# A nanobody against a Pedobacter DUF6265 protein

The target, a DUF6265 family protein from Pedobacter or possibly one domain of it: MKMKGNLFVVCKLFMMVSSQLAYSQSKVEKEFEKLEWLVGKWERTNSKPGQSGYEEWAKVTPTKITGKGVTLKGKEIVFLEELEINIQGDEIFYNVKISGEPEPVSFKFTSISNKDFVCENAAHDFPKKITYQKKGKNVTAIVSGNGQVLLYEFSPSTRRTN

The starting nanobody (VHH): QVQLQESGGGLVQAGGSLRLSCAASGIDISILNLAWYRQTPGKQRERIAIIFFDVEDNYVDSVKGRFTISRDDAKNTMYLQMNSLIPEDTAVYYCNLGPFGRAAGRQFWGRGTQVTVSS

Numbering is sequential along each chain and follows no antibody scheme. The target site is a set of strands carrying aromatic and aliphatic side chains and the acidic Glu55 and Glu81, bordered by loops around Lys48 and Phe126. At the start, the binder's CDR2 lies by target Lys48, Phe79 and Tyr152, while CDR3 reaches Glu81, Tyr94 and Phe126.

Nothing here is measured in a lab: every structure and every outcome is a computed prediction.

## CDR2 and the strand around target Tyr152

Q: In step 1, can I make V55F without worrying about losing binding?

A: Yes, predicted binding improves greatly. Binder Val55 touches target Asn46 and Tyr152, whereas Phe55 lies along Leu150, Leu151 and Tyr152. The larger ring probably covers more of this nonpolar stretch. The variant becomes the running best.

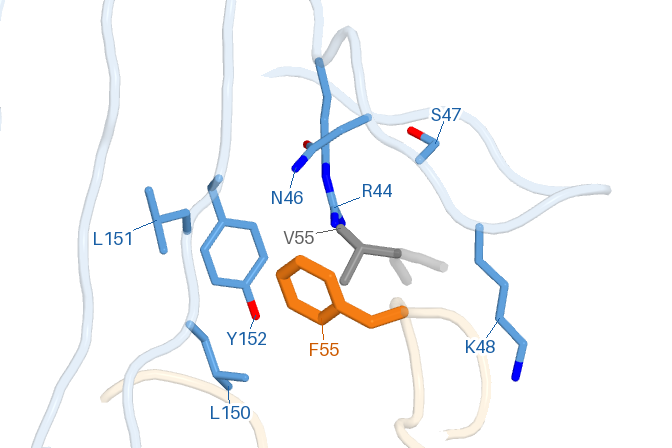
V55F near target Leu150, Leu151 and Tyr152, with the old side chain gray, the new one orange and target residues blue. Only one of the repeated predictions is pictured each time, with dashes for its possible hydrogen bonds; the text goes by what most predictions agree on, which may be fewer bonds.

Q: Is step 2's F55V+R106D variant a weaker or stronger partner for the target?

A: Much weaker, the prediction says. Binder Val55 keeps target Tyr152 but gives up Leu150 and Leu151. Binder position 106 makes no lasting contact as Arg or Asp. The lost nonpolar cover fits step 1, though the added negative charge may also matter. Phe55 stays.

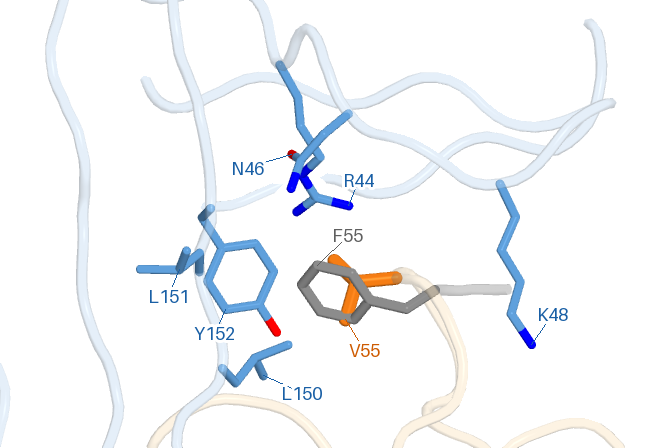
F55V near target Leu150, Leu151 and Tyr152.

Q: Could you tell me whether step 3, I51E+F55Y, makes this a weaker binder?

A: Yes, it is predicted to be weaker. Binder Tyr55 keeps the ring's contacts and adds a hydrogen bond to the backbone of target Leu151. Binder Ile51 only grazes target Lys48, and Glu51 finds no partner. Position 51 usually faces a nanobody's core, where a charge could be costly, but the two changes cannot be separated. Neither is kept.

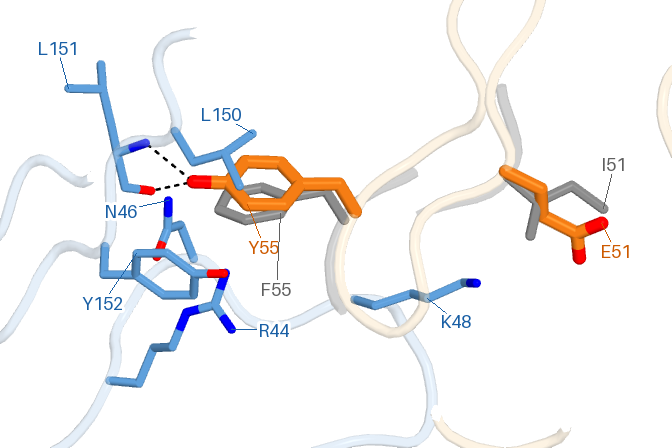
I51E+F55Y with target Lys48, Leu150, Leu151 and Tyr152.

## The target's loops and the pocket by Tyr94

Q: Would you expect step 4, E56I+A104G, to help the binder engage the target?

A: Yes, it is predicted to help. Binder Ile56 rests against target Pro49, which Glu56 hardly reaches. Gly104 brushes target His124, Phe126 and Pro127, where Ala104 brushes only His124, and binder Gly105 gains a backbone hydrogen bond with target Phe126. Nonpolar contact and a more pliable CDR3 could each contribute. Both changes join the running best.

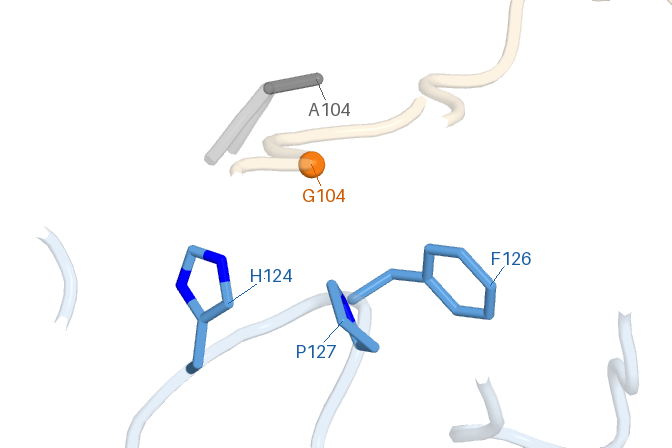
A104G beside target His124, Phe126 and Pro127.

Q: What is the net effect on binding of step 5, R102I?

A: A large predicted loss. Binder Arg102 forms salt bridges with target Glu55 and Glu81, hydrogen-bonds to Tyr94 and lies among Leu83, Val96 and Ile130. Ile102 keeps the backbone bond to Glu81 but sits by Tyr132, Val143, Tyr152 and Phe154, and the binder moves on the target. In this setting, the new nonpolar contacts apparently cannot replace the charge pairing. Arg102 stays.

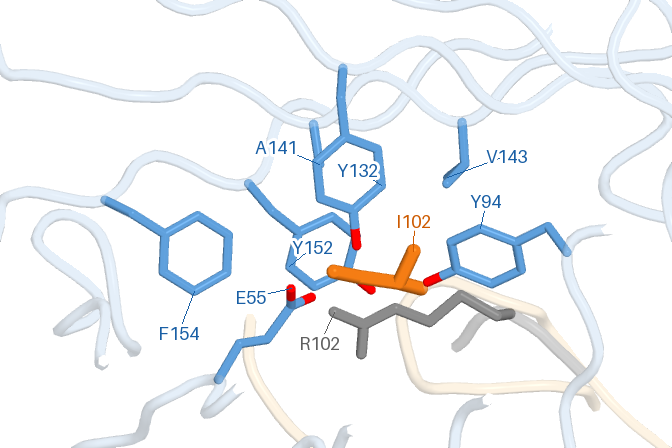
R102I among target Glu55, Tyr94, Tyr132, Val143 and Tyr152.

Q: In step 6, can I make R102I+A103G without losing binding?

A: No, predicted binding drops. Binder Ile102 again gives up the salt bridges, this time settling against target Tyr94, Ile130, Val143 and Tyr152. Gly103 keeps Ala103's backbone bonds to target Glu81 and His124. The loss is smaller than with R102I alone, hinting that glycine helps the loop accommodate isoleucine. The running best is unchanged.

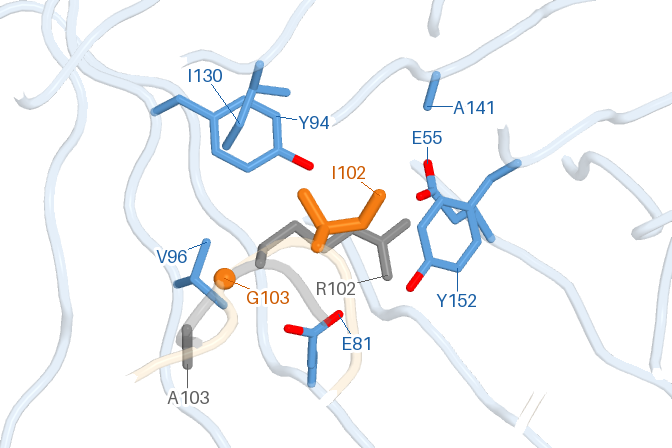
R102I+A103G with target Glu81, Tyr94, Ile130 and Tyr152.

## Both binder loops, from target Lys48 to Glu81

Q: Is step 7's F52N variant a weaker or stronger partner?

A: Far weaker, by prediction. Binder Phe52 lies against target Leu150, and its backbone bonds to Lys48. Asn52 does neither and only skims Val149. The binder repositions, and its Phe53 loses target Gln51, Val78 and Phe79. In this design the ring seems to help seat CDR2, and it stays.

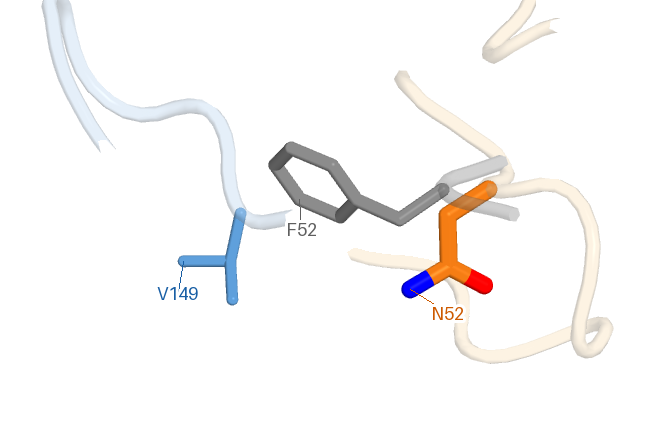
F52N near target Val149, with the old binder laid onto the new pose.

Q: Might you tell me whether step 8, F55I+F100P+A103G, weakens the binder?

A: It is predicted to be much stronger, in fact. Binder Ile55 touches target Asn46 and Tyr152, giving up the leucines. Pro100 takes over Phe100's contact with target Phe79, and Gly103 keeps the backbone bonds to Glu81 and His124. Binder Arg47, in the framework, gains a hydrogen bond to the backbone of target Val149. Proline and glycine may shape CDR3 for a better fit, but no single change can take the credit. All three join the running best.

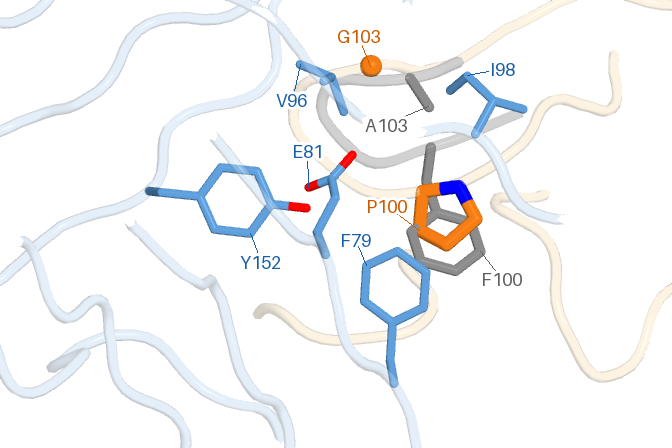
F100P+A103G with target Phe79, Glu81, Val96 and Ile98.

Q: Would you expect step 9, F53D, to help engagement?

A: No, it is predicted to hinder it severely. Binder Phe53 covers target Val78 and Phe79, with a backbone bond to Gln51. Asp53 instead pairs with target Arg44 and touches Lys48 as the binder shifts. The salt bridge seems a poor trade for a ring on a nonpolar patch. Phe53 stays.

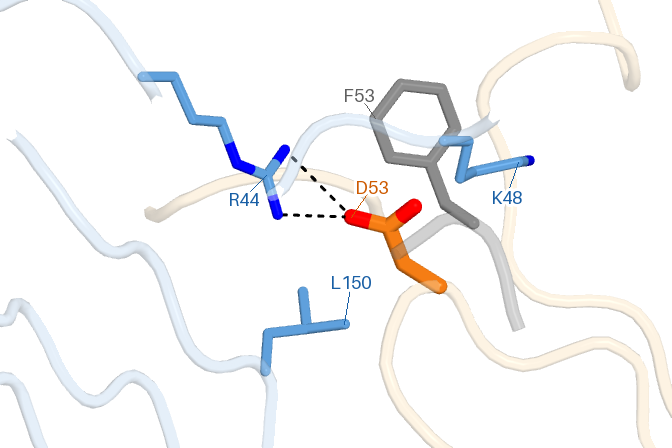
F53D near target Arg44, Lys48 and Leu150, with the old binder laid onto the new pose.

Q: What is the net effect of step 10, G101N?

A: A large loss in predicted binding. Binder Gly101 hydrogen-bonds through its backbone to target Tyr152. Asn101 presses against target Phe79 and Glu81, the Tyr152 bond passes to binder Pro100, and binder Phe53 loses target Val78. There may be too little room here for a side chain. Gly101 stays.

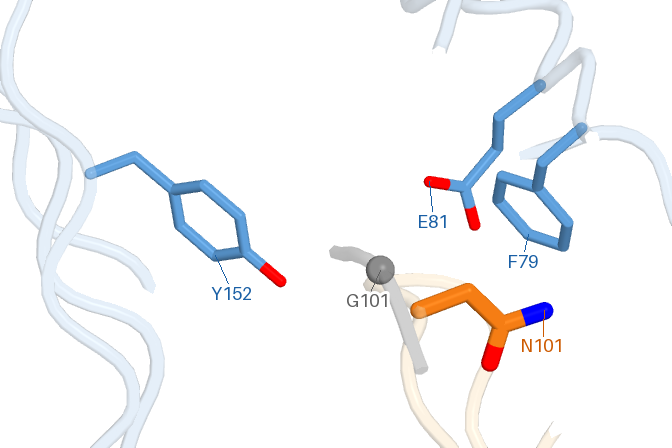
G101N with target Phe79, Glu81 and Tyr152.

Q: In step 11, can I make F52N+R102I without losing binding?

A: Yes, binding is predicted to improve, although each change lost on its own earlier. Binder Asn52 gives up target Leu150 but now keeps the backbone bond to Lys48. Ile102 trades the salt bridges for nonpolar contact with target Tyr94, Ile130, Val143 and Tyr152, and removes a positive charge near target Arg44.

The contacts do not fully explain the reversal. The changes from step 8 may hold the loops so that these smaller residues fit, or the two may depend on each other. Both join the running best.

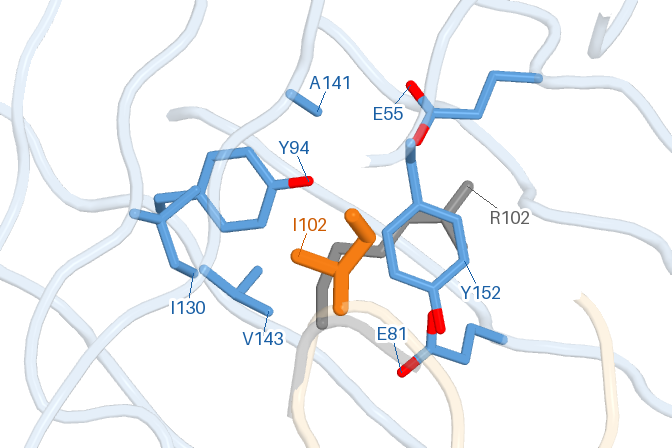
R102I among target Glu81, Tyr94, Ile130, Val143 and Tyr152.

## CDR3 between target Phe79 and the Phe126 loop

Q: Is step 12's I50P+I55V+G104Y variant a weaker or stronger partner?

A: Much weaker, as modelled. Binder Pro50 loses Ile50's faint contact with target Leu150, and Val55 keeps Tyr152 but loses Asn46. Tyr104 leans on target Phe126, Pro127 and Leu150, while Gly104 makes only light contacts. Proline could disturb the binder's strand, valine could be too small, or tyrosine could crowd the loop. None is kept.

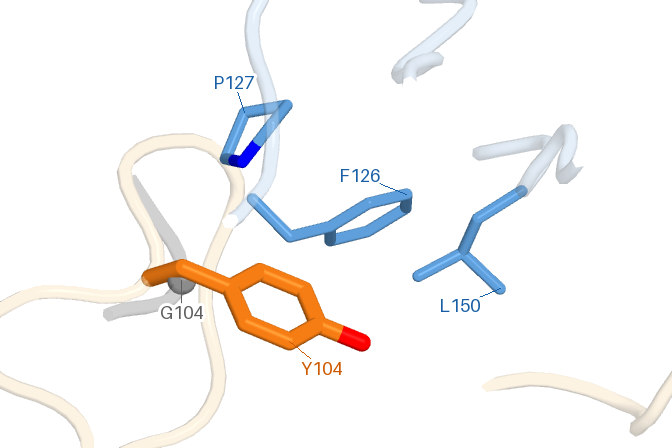
G104Y against target Phe126, Pro127 and Leu150.

Q: Could you tell me whether step 13, G103K+R106Y, weakens the binder?

A: Yes, greatly, according to the prediction. Binder Lys103 reaches target Glu55, Glu81 and Tyr94, much as Arg102 does in earlier designs, but loses Gly103's backbone bond to His124. Tyr106 swaps a faint contact with target Asp125 for a backbone bond to target Glu101. The binder shifts and its Phe53 loses target Gln51 and Phe79, so the new contacts may come at CDR2's expense. The running best stands.

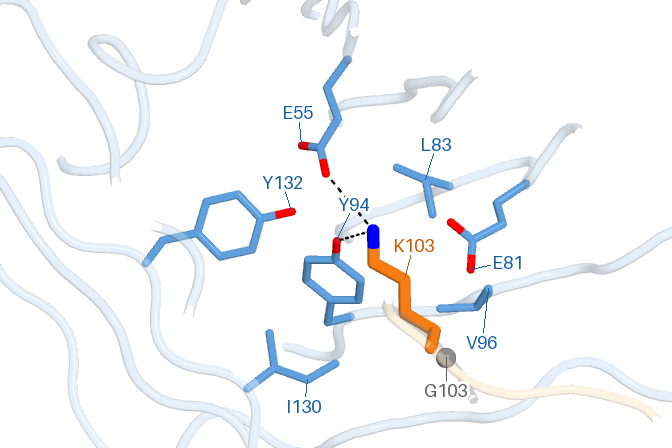
G103K with target Glu55, Glu81, Tyr94 and Val96.

Q: Would you expect step 14, G101H, to help engagement?

A: No, a large setback is predicted. Binder His101 keeps the backbone bond to target Tyr152 and adds hydrogen bonds to Glu55 and Glu81. Yet binder Phe53 loses target Val78, and binder Asp54 loses its bonds to target Arg44 and Tyr152. As with asparagine, a side chain here seems to unsettle CDR2. Gly101 stays.

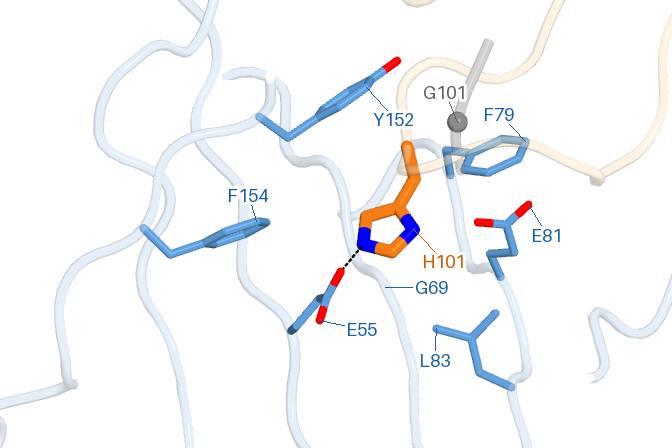
G101H among target Glu55, Phe79, Glu81 and Tyr152.

Q: What is the net effect of step 15, G101H+I102W+G103M?

A: A large predicted loss. Binder Trp102 touches more of the pocket than Ile102, adding target Leu83, Tyr132 and Ala141. His101 meets target Phe79 and Glu81, and Met103 makes only glancing contacts. All three positions lose their backbone hydrogen bonds, which suggests too much bulk. Since G101H already loses alone, the other changes are hard to judge. None is kept.

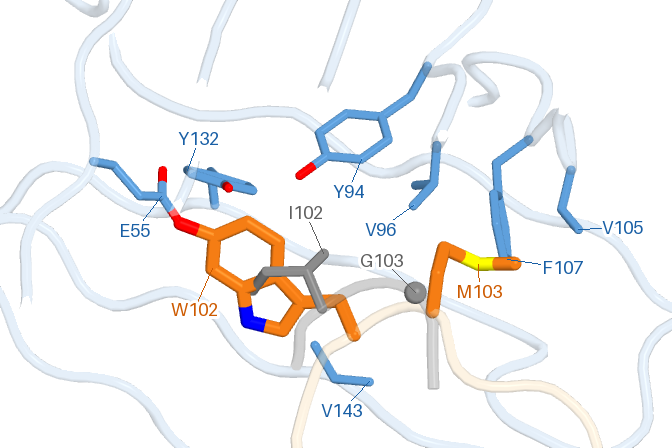
I102W+G103M with target Tyr94, Val96, Tyr132 and Val143.

Q: In step 16, can I make D57P+G101D without losing binding?

A: No, predicted binding falls sharply. Binder Pro57 loses Asp57's salt bridge with target Lys48. Asp101 loses the backbone bond to target Tyr152 and sits against Phe79 and Glu81, where like charges probably repel. The binder repositions, and either change could be responsible. Both are set aside.

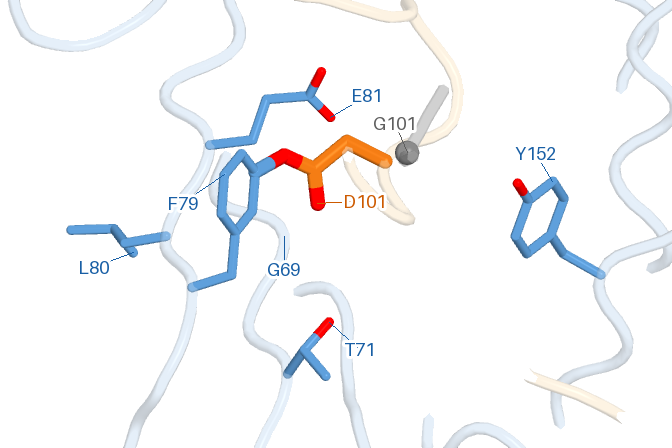
G101D near target Phe79, Glu81 and Tyr152.

Q: Is step 17's R106K variant a weaker or stronger partner?

A: Weaker, the prediction says. Binder Arg106 and Lys106 carry the same charge, and both only graze target Asp125. Binder Asp54 loses its backbone bond to target Arg44, but the local contacts offer no explanation. Arg106 stays.

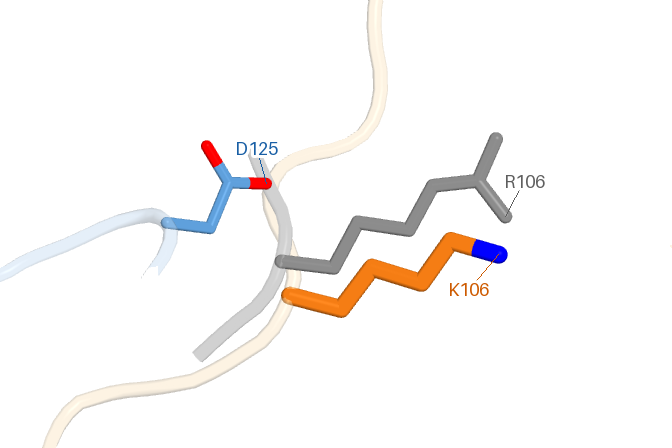
R106K beside target Asp125.

Q: Might you tell me whether step 18, Q107M, weakens the binder?

A: Yes, it is predicted to be far weaker. Binder Gln107 lies against target Asp125 and Phe126. Met107 keeps Phe126 and the backbone bond to Asp125, but otherwise trades Asp125 for Gln148, while binder Phe53 loses target Phe79. A polar side chain may suit this acidic edge better, though the size of the loss is not well explained. Gln107 stays.

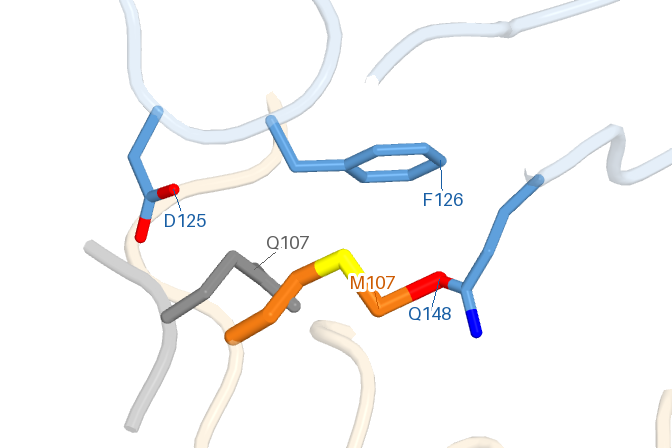
Q107M with target Asp125, Phe126 and Gln148.

## The whole interface

The best design overall comes from step 11 and carries F52N+V55I+E56I+F100P+R102I+A103G+A104G. Its interface is modelled with confidence, and it is predicted to bind far better than the start.

Its sequence: QVQLQESGGGLVQAGGSLRLSCAASGIDISILNLAWYRQTPGKQRERIAIINFDIIDNYVDSVKGRFTISRDDAKNTMYLQMNSLIPEDTAVYYCNLGPPGIGGGRQFWGRGTQVTVSS

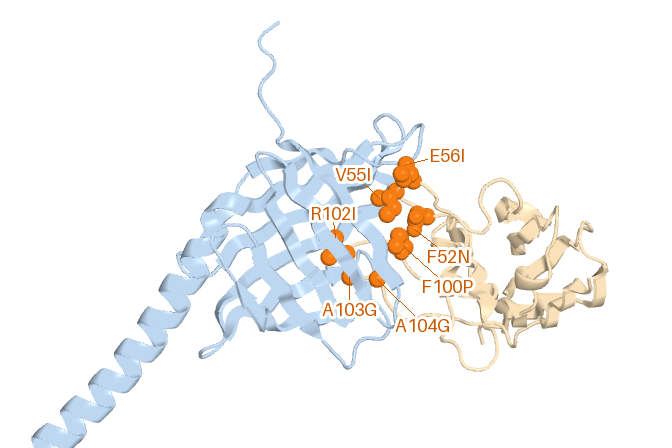
The final complex, with the target pale blue, the binder pale orange and side chains that differ from the start as orange spheres.

In the binder's CDR2, the predictions favor Phe53 over target Val78 and Phe79, and a nonpolar residue larger than valine, Phe or Ile, at position 55 against target Tyr152. Binder Asp54 bonds to target Arg44 and Tyr152, Ile56 meets Asn46, and Asp57 pairs with Lys48. From the framework, binder Tyr37 and Arg47 support these at target Gln148 and Val149.

In CDR3, they favor a compact loop that bonds through its backbone to target Tyr152, Glu81 and the His124 to Phe126 loop. Binder Gly101 outperforms every replacement tried, while Pro100, Gly103 and Gly104 are favored in combination with other changes. Arg106 and Gln107 are best kept. Binder position 102 can offer arginine to the target's glutamates or isoleucine to the nonpolar pocket by Tyr94, but Ile102 and Asn52 win only together, on a design that already has the step 8 changes.

The predictions argue against an acid at binder position 53, any side chain at 101, and combinations that add bulk at 103 or 104. An extra salt bridge or hydrogen bond is no sure gain, especially when it comes with CDR2 losing its seat.